# Reading an Antibody Interface on Glutaredoxin

How does an antibody hold a surface that changes character every few residues? Glutaredoxins are small redox enzymes that work through active-site cysteines, and the site here includes one of them, C14. Around it lie small polar residues (S12, T13, S15), then a basic helix face (K18, K21, R22). Beyond are a strand and loop with acidic side chains (D32, D35, D37) and greasy ones (F33, V34, L38). A binder must offer acid to one region, base to another, and something flat or oily in between.

Target, glutaredoxin (possibly one domain of it): MTQNDVMIYSLSTCSHCKSTKRLLNECSVAYDFVDVDLTTGDERKAILDDIKKINPNCTFPTIKINDRVIVGYKEQEIREALGIS

Starting antibody, VH then VL: VH: QVQLVQSGAEVKKPGSSVKVSCKASGGTSSRVLYSWVRQAPGQGLEWMGGIFPKLGTINYAQKFQGRVTITADESTSTAYMELSSLRSEDTAVYYCARKDFPSKRRRQYDESSEDIWGQGTTVTVSS VL: QSALTQPASVSASPGQSITISCTGTSSDVGDDLLVSWYQQHPGKAPKLLIFDDDERGSGVSHRFSGSKSGNTASLTISGLQAEDEADYYCSSLNFGFKWVFGTGTKVTVL

Computed backbone of the complex, before any changes:
Amino acid sequence: MTQNDVMIYSLSTCSHCKSTKRLLNECSVAYDFVDVDLTTGDERKAILDDIKKINPNCTFPTIKINDRVIVGYKEQEIREALGIS
Amino acid sequence: QVQLVQSGAEVKKPGSSVKVSCKASGGTSSRVLYSWVRQAPGQGLEWMGGIFPKLGTINYAQKFQGRVTITADESTSTAYMELSSLRSEDTAVYYCARKDFPSKRRRQYDESSEDIWGQGTTVTVSS
Amino acid sequence: QSALTQPASVSASPGQSITISCTGTSSDVGDDLLVSWYQQHPGKAPKLLIFDDDERGSGVSHRFSGSKSGNTASLTISGLQAEDEADYYCSSLNFGFKWVFGTGTKVTVL
């Protein structure tokens, strides 16, 4: 019934971004992501503008779980936001 | 499985140029980074530059800026490195390496980030 | 460009475990950047051992493991064997796809 809306803004060479994806994969949590460093032009600019609205420092990973924003790989906060142990 | 095959050894005079090729076989990804790394005798690994054709990105290490030209032909999956104004200090083994960046935007992360190396090309610069 | 700092050499007897450190600034290694490890025998191309900080490359023995804490990555070789005698390099690929290698560590099996 209820499904989390999860978006990960990431960079392809980012260690903490990898850790976030691994955690969600291991917990069988569905998510969307974008590796911003693999985008160009207007698409990249639009994505960066979106990130700055929820994380003004525009750092990675920026993780949005429903209405909650988590900056950086914070396993306990991510688990709490997802309602998992 | 992707394999990288580089062109053969070269003996060059100071002041000349060398162009080394690196052909990839077996891969189908379009999001690829080709990198060039050299190793002088008894020395460590030294990055020279790289090209990410899909992104239009070309980077050169500051040490080689102005002497190195890196290109790629996507239709043949071949990268090239040309080093000009050769000096004896450029005597080294030149390696290409390739890293694929498959990405998914939906629901599932699908990783394959292992880099693959060519066999190396020995370039000897002597008078 | 800077290099990642590794010990120049490490030696141990067969069967022992060794750990090789790889340290950079926050802009080179950092807890943000993925680290890879390579083994190189004399006259051979480097062989990938570890990528993404702790993932083993294809066909790589489980005796090799990688980890990272802060600005220091580590390669551990357990159950040291004669064929592990080689040079070992770490590397990181930054956000602009510029590649930085470690200074290299010579492993000697006594």

Residues are numbered sequentially along each chain, not by an antibody scheme. The structures and the verdicts on binding all come from computer prediction; nothing here was measured in a laboratory.

In the starting model, VL covers the active-site loop and the basic helix. Its D52, D54 and E55 form salt bridges with K18 and R22, while F95 and F97 lie over the loop around T13. VH places F52, L55 and F101 against L38. Each candidate below is compared with the parent, the best design so far.

## CDR-L1 at S15, and its neighbours

Is the variant with VL substitutions D32E and L33I predicted to be the better binder here? In the parent, D32 shares a backbone-to-backbone hydrogen bond with target S15, and L33 makes only slight contact with T13 and S15.

No, predicted worse, so the parent stays. E32 keeps the backbone bond and I33 gains one from its own backbone to S15, but VL F97 no longer rests against T13. These mixed contacts don't settle the reason, and the two substitutions can't be judged separately.

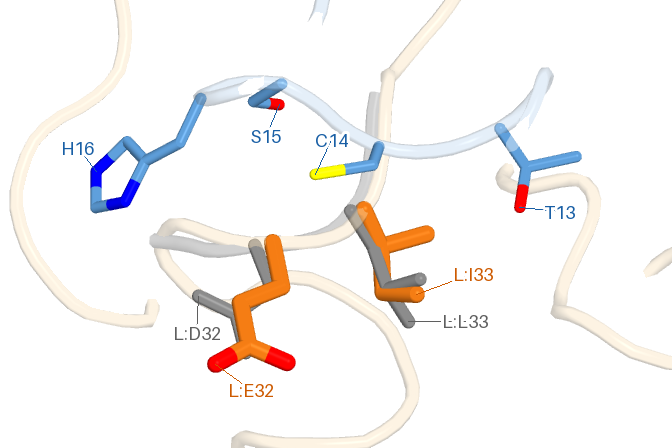
Close-up of VL D32E and L33I near target T13, C14, S15 and H16, with the old side chains gray, the new ones orange and the target's residues blue. Throughout, dashed lines are the polar contacts of just the one model drawn; the discussion ignores those that don't recur across predictions.

Should I expect VH K104R together with VL N94A to boost binding? K104, in CDR-H3, grazes target F33; N94, in CDR-L3, grazes T13.

No, expect no real change in predicted binding; the parent is kept. R104 and A94 make the same light contacts as before. Arginine preserves lysine's positive charge, and N94 had little to lose, which may be why the swap is tolerated. VL F97 loses T13 here as well, without a predicted penalty, so that loss alone is a poor explanation for the previous candidate.

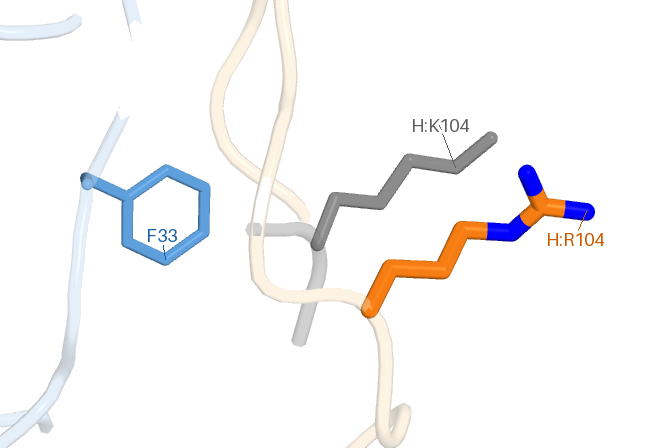
Close-up of VH K104R near target F33.

Does VL D32A improve binding to the target? The aspartate's one listed contact is the backbone bond with S15.

No, it is predicted to be roughly neutral, and the parent is unchanged. A32 makes the same backbone bond. The likely reason is simple: the acidic side chain had no listed contact of its own, so trimming it costs little.

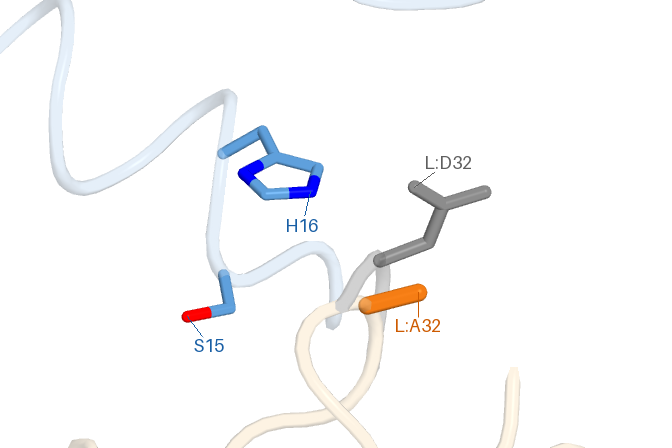
Close-up of VL D32A near target S15 and H16.

## CDR-H3 along the F33 strand

With VH R105V and R106A, is binding to the target tightened or loosened? R105 lightly touches target F33, V34 and I47, while R106 lightly touches Y31 and D32.

Seemingly neither, according to the prediction, and the parent holds its place. V105 now sits against V34. A106 lies against F33 and forms a backbone-to-backbone hydrogen bond with it. Perhaps these gains are offset by the loss of two positive charges near an acidic stretch of the target, though the pair can't be untangled.

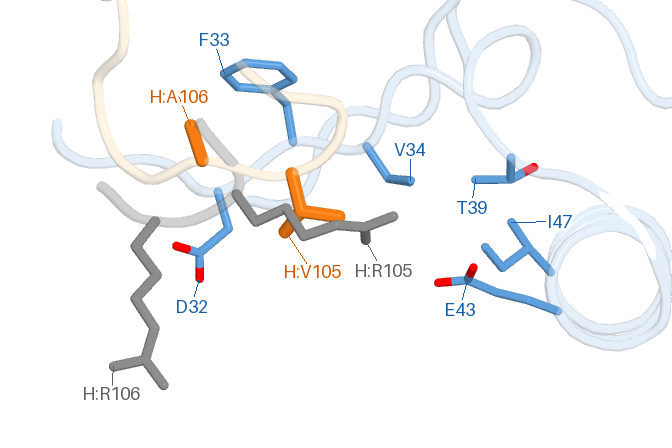
Close-up of VH R105V and R106A near target D32, F33, V34, T39, E43 and I47.

## CDR-L1 at H16

Is the VL D32N variant predicted to be the better binder here? The parent still has D32, with its backbone bond to S15.

Yes, predicted better, and N32 is carried forward in the new parent. The backbone bond remains, and the side chain now hydrogen-bonds to the backbone of target H16 and F60 while resting against H16. The probable reason is that asparagine is polar without being charged, and here it finds partners that aspartate did not. Alanine, which has no such group, brought no predicted gain.

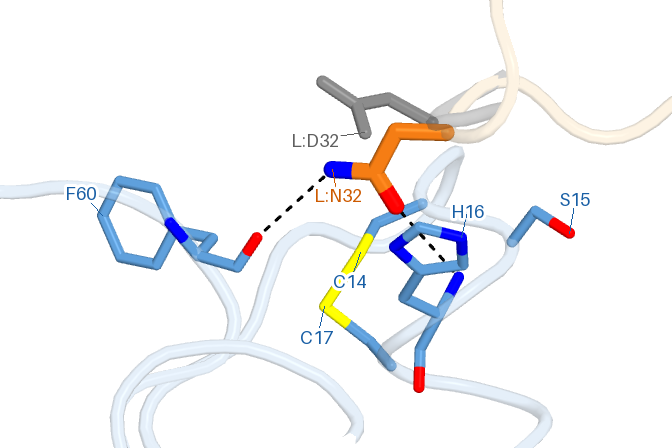
Close-up of VL D32N near target C14, S15, H16, C17 and F60.

Should I expect VL N32Y to boost binding? It replaces the asparagine just described, with its backbone bond to S15, its side-chain bonds to the backbone of H16 and F60, and its contact with H16.

No, expect a decline, on the model's evidence; N32 stays in the parent. Y32 keeps the S15 bond and the contact with H16 but loses both side-chain hydrogen bonds, the likeliest source of the drop. New contacts appear elsewhere: VH R31 bonds to the backbone of L38, VH K104 meets T39, and VL E55 forms a salt bridge with K18. They don't rescue the prediction.

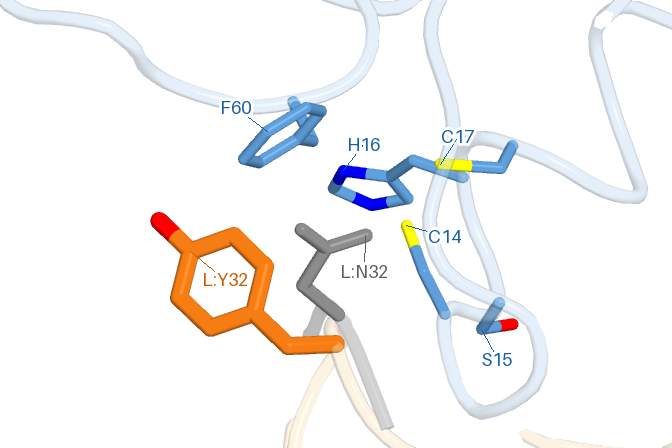
Close-up of VL N32Y near target C14, S15, H16, C17 and F60.

## CDR-H3 at D32 and F33

Does VH R106G improve binding to the target? In the current parent, R106 lies against target D32 and forms a salt bridge with it.

Yes, by prediction, and G106 joins N32 in the parent. Glycine forms a backbone-to-backbone hydrogen bond with F33. Nearby, VH R107 takes up a salt bridge with target D32, and Q108 gains a backbone-to-backbone bond with Y31. A plausible reading is that the target's acid is still answered by an arginine, while the smaller residue at 106 leaves room for backbone contact.

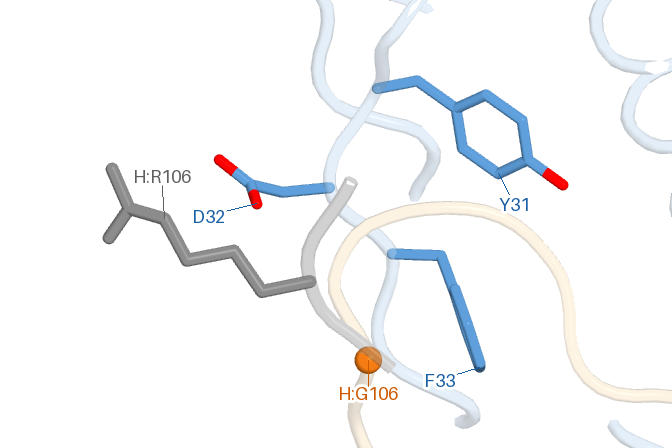
Close-up of VH R106G near target Y31, D32 and F33.

## CDR-L2 at R22

With VH E111D and VL D54F, is binding to the target tightened or loosened? E111 has no settled contact with the target. D54 forms a salt bridge with target R22.

Tightened, by the look of the prediction, and both substitutions enter the parent. D111 still has no settled contact. F54 gives up the salt bridge and lies against R22 instead. Aromatic rings often sit well beside arginine, which may help here, but the two changes arrived together and neither can claim the credit. The gain is predicted despite losses elsewhere: VH L55 leaves T40, and VL N32 gives up its backbone bond with S15 and its side-chain bond to H16.

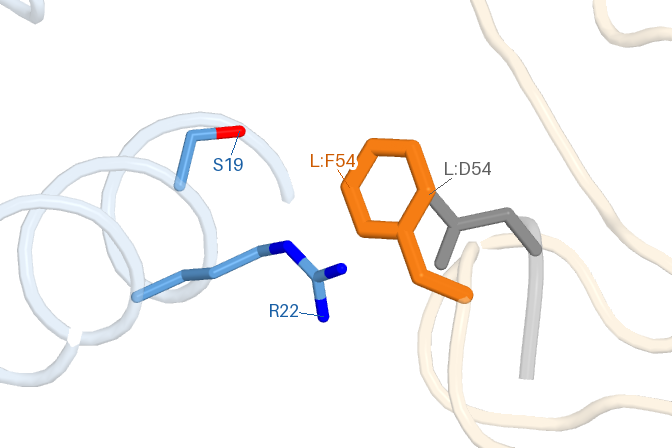
Close-up of VL D54F near target S19 and R22.

Is the VL F54Y variant predicted to be the better binder here? F54 now rests against R22.

No, predicted comparable, so F54 remains in the parent. Y54 also lies against R22, and VL N32 regains its contact with H16 and its side-chain bond to that residue's backbone. The likely reason for the near tie is that both residues are aromatic, and tyrosine's extra hydroxyl has no listed partner.

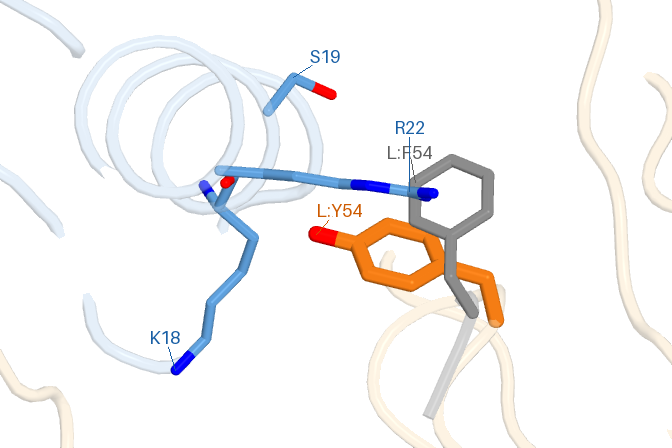
Close-up of VL F54Y near target K18, S19 and R22.

## CDR-L1 at T13

Should I expect VL L34I to boost binding? L34 sits against target T13 and S15.

No, expect a decline in predicted binding; the parent keeps L34. I34 actually touches more residues: T13, C14, S15 and K18. The contacts therefore don't explain the result. It is a useful warning that a longer contact list need not mean a better prediction, even when two side chains are alike in size and greasiness.

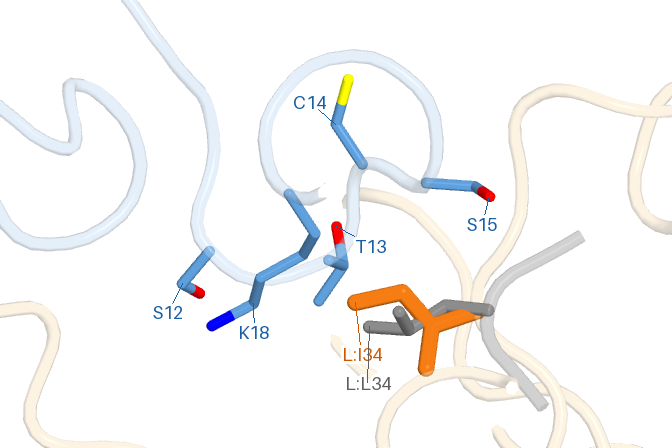
Close-up of VL L34I near target S12, T13, C14, S15 and K18.

## CDR-H3 at E43

Does VH K104Y improve binding to the target? In this parent, K104 shares a backbone-to-backbone hydrogen bond with target D35, lies against L38 and forms a salt bridge with E43.

No, it's predicted to be roughly neutral, and K104 stays. Y104 keeps the D35 bond, rests against L38, T39 and E43, and hydrogen-bonds to E43. Elsewhere, VH R31 bonds to the backbone of L38, VH L55 meets T40, and VL N32 recovers its backbone bond with S15. Perhaps tyrosine's broader contact makes up for the lost charge.

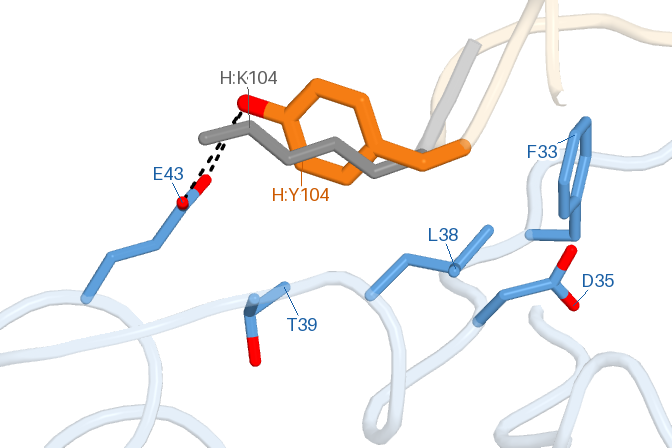
Close-up of VH K104Y near target F33, D35, L38, T39 and E43.

With VH R105G and VL L93S, is binding to the target tightened or loosened? R105 lies against target V34 and forms a salt bridge with E43, while L93 rests against T13.

Loosened, and by a large margin in the prediction, so the parent keeps both residues. G105 only skims F33, S93 has just a faint contact with T13, and VL F97 loses D37. One substitution removes a charge pair and the other a greasy contact. Either loss could matter, and their shares are unknown. R105V, tried earlier beside R106A in a different parent, kept contact with V34 and came out level.

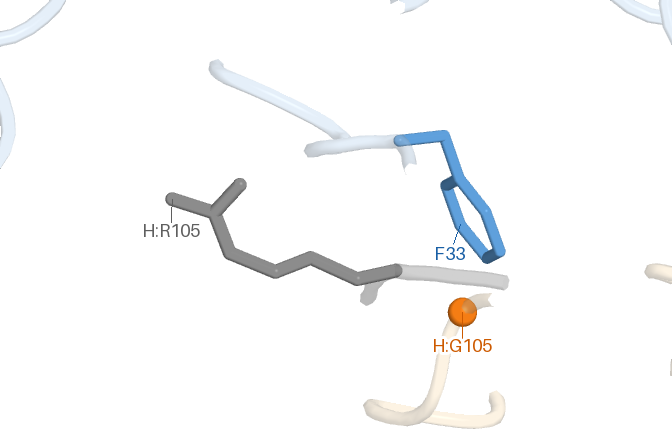
Close-up of VH R105G near target F33, with the old binder laid onto the new pose.

## Both chains around S15 and K18

Is the VL L33R variant predicted to be the better binder here? The backbone of L33 hydrogen-bonds to target S15.

No, predicted comparable, and L33 is retained. R33 makes only slight contact with T13 and S15, and VL D52 no longer rests against K18. Meanwhile VL N32 regains its backbone bond with S15, its side-chain bond to the backbone of H16 and its contact with H16. These gains may balance the losses.

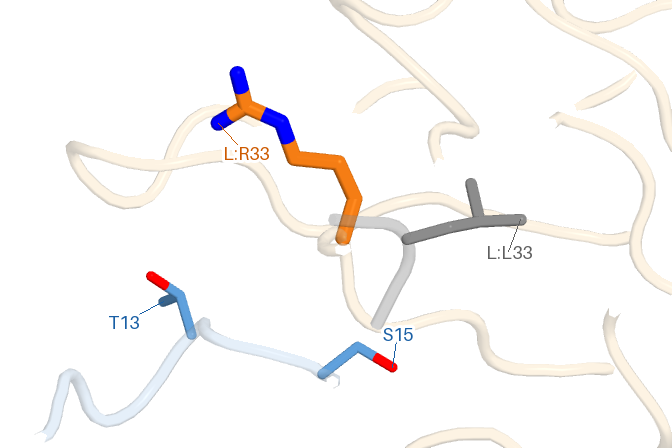
Close-up of VL L33R near target T13 and S15.

Should I expect VH D110L with VL L33K to boost binding? D110 forms salt bridges with target K18 and K21 and lies against K21, although it also sits near the like-charged D35. L33 has its backbone bond to S15.

No, expect a large decline in predicted binding; the parent stands. L110 still rests against K21 but can't form either salt bridge. K33 keeps the S15 bond and adds a backbone-to-backbone bond with T13, while VL D31 gains bonds with S15 and H16. The lost acid is the likelier culprit, since a positive residue at VL 33 was tolerated just before, but the pairing leaves this unproven.

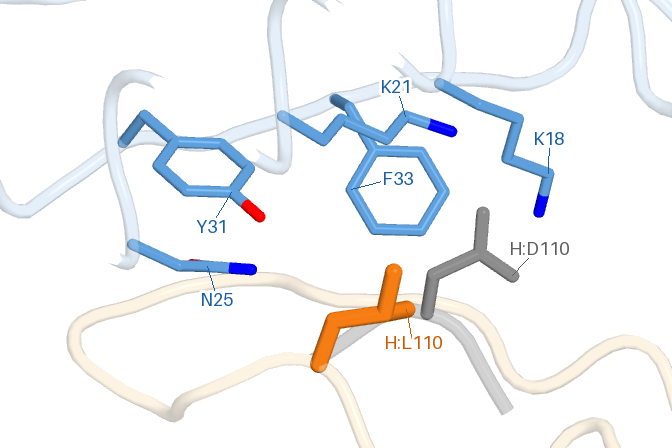
Close-up of VH D110L near target K18, K21, N25, Y31 and F33.

## CDR-H1 at L38

Does VH R31K improve binding to the target? R31 has only a slight contact with target L38.

No, it makes predicted binding much worse, and R31 stays. K31 touches L38 just as lightly and carries the same charge, so the local contacts don't explain the drop. What changes is farther off: VH D110 loses its salt bridges with K18 and K21 and its contact with K21. That may account for the decline, though why this swap should disturb D110 is unclear.

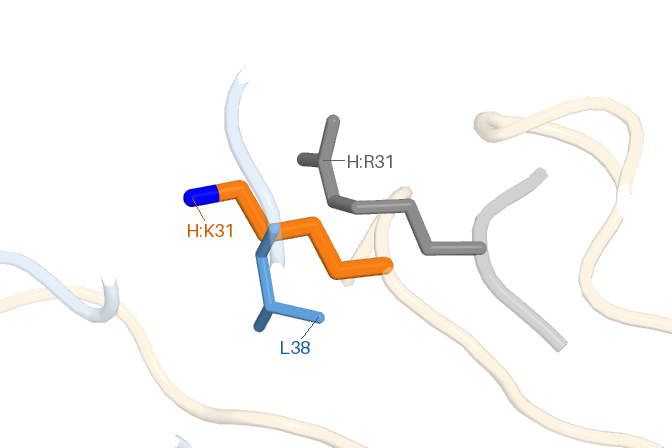
Close-up of VH R31K near target L38.

## The whole interface

The overall best design is the last parent, which carries VL D32N, VH R106G, VH E111D and VL D54F. It is predicted to be far better than the starting antibody.

Best design, VH then VL: VH: QVQLVQSGAEVKKPGSSVKVSCKASGGTSSRVLYSWVRQAPGQGLEWMGGIFPKLGTINYAQKFQGRVTITADESTSTAYMELSSLRSEDTAVYYCARKDFPSKRGRQYDDSSEDIWGQGTTVTVSS VL: QSALTQPASVSASPGQSITISCTGTSSDVGDNLLVSWYQQHPGKAPKLLIFDDFERGSGVSHRFSGSKSGNTASLTISGLQAEDEADYYCSSLNFGFKWVFGTGTKVTVL

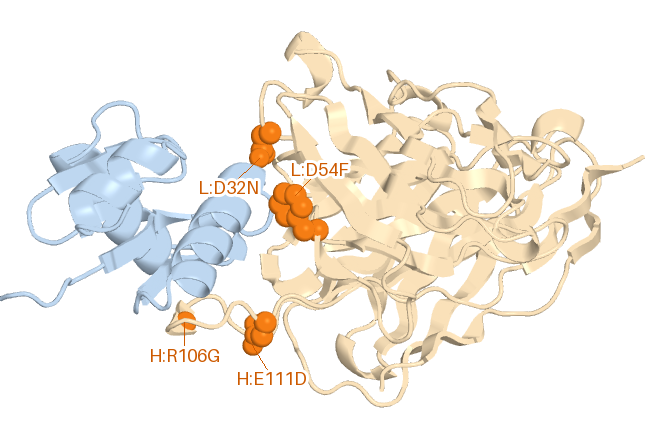
The whole final complex, with the target pale blue, the binder pale orange, and the side chains that differ from the start shown as orange spheres.

What does this target want from a binder? The predictions favor matching each region's chemistry. Facing the basic helix, they favor an acid at VH 110, beside K18 and K21: both candidates that lost those salt bridges fell sharply, though one also changed VL 33 and the other changed only VH 31. At VL 54, beside R22, an aromatic residue serves well, and phenylalanine and tyrosine look interchangeable. The advantage over aspartate is less certain, because VH E111D came with it.

Along the acidic strand, the model keeps arginines at VH 105 and 107, facing E43 and D32. Glycine at 105 is best avoided, with the caution that it was tested only alongside VL L93S. Glycine does suit VH 106, where the backbone meets F33. VH 104 is more forgiving: lysine and tyrosine score alike in the current design.

Near the active-site loop, VL 32 favors asparagine, small and polar, over bulky tyrosine. Leucine is preferred to isoleucine at VL 34, for reasons the contacts don't reveal. A greasy residue at VL 93 looks prudent but was never isolated. VH 31 should remain arginine, since even lysine is predicted to be costly.

The broader lesson is to ask what a side chain is doing before replacing it, and then to check the rest of the interface, because the predicted consequences may appear somewhere else.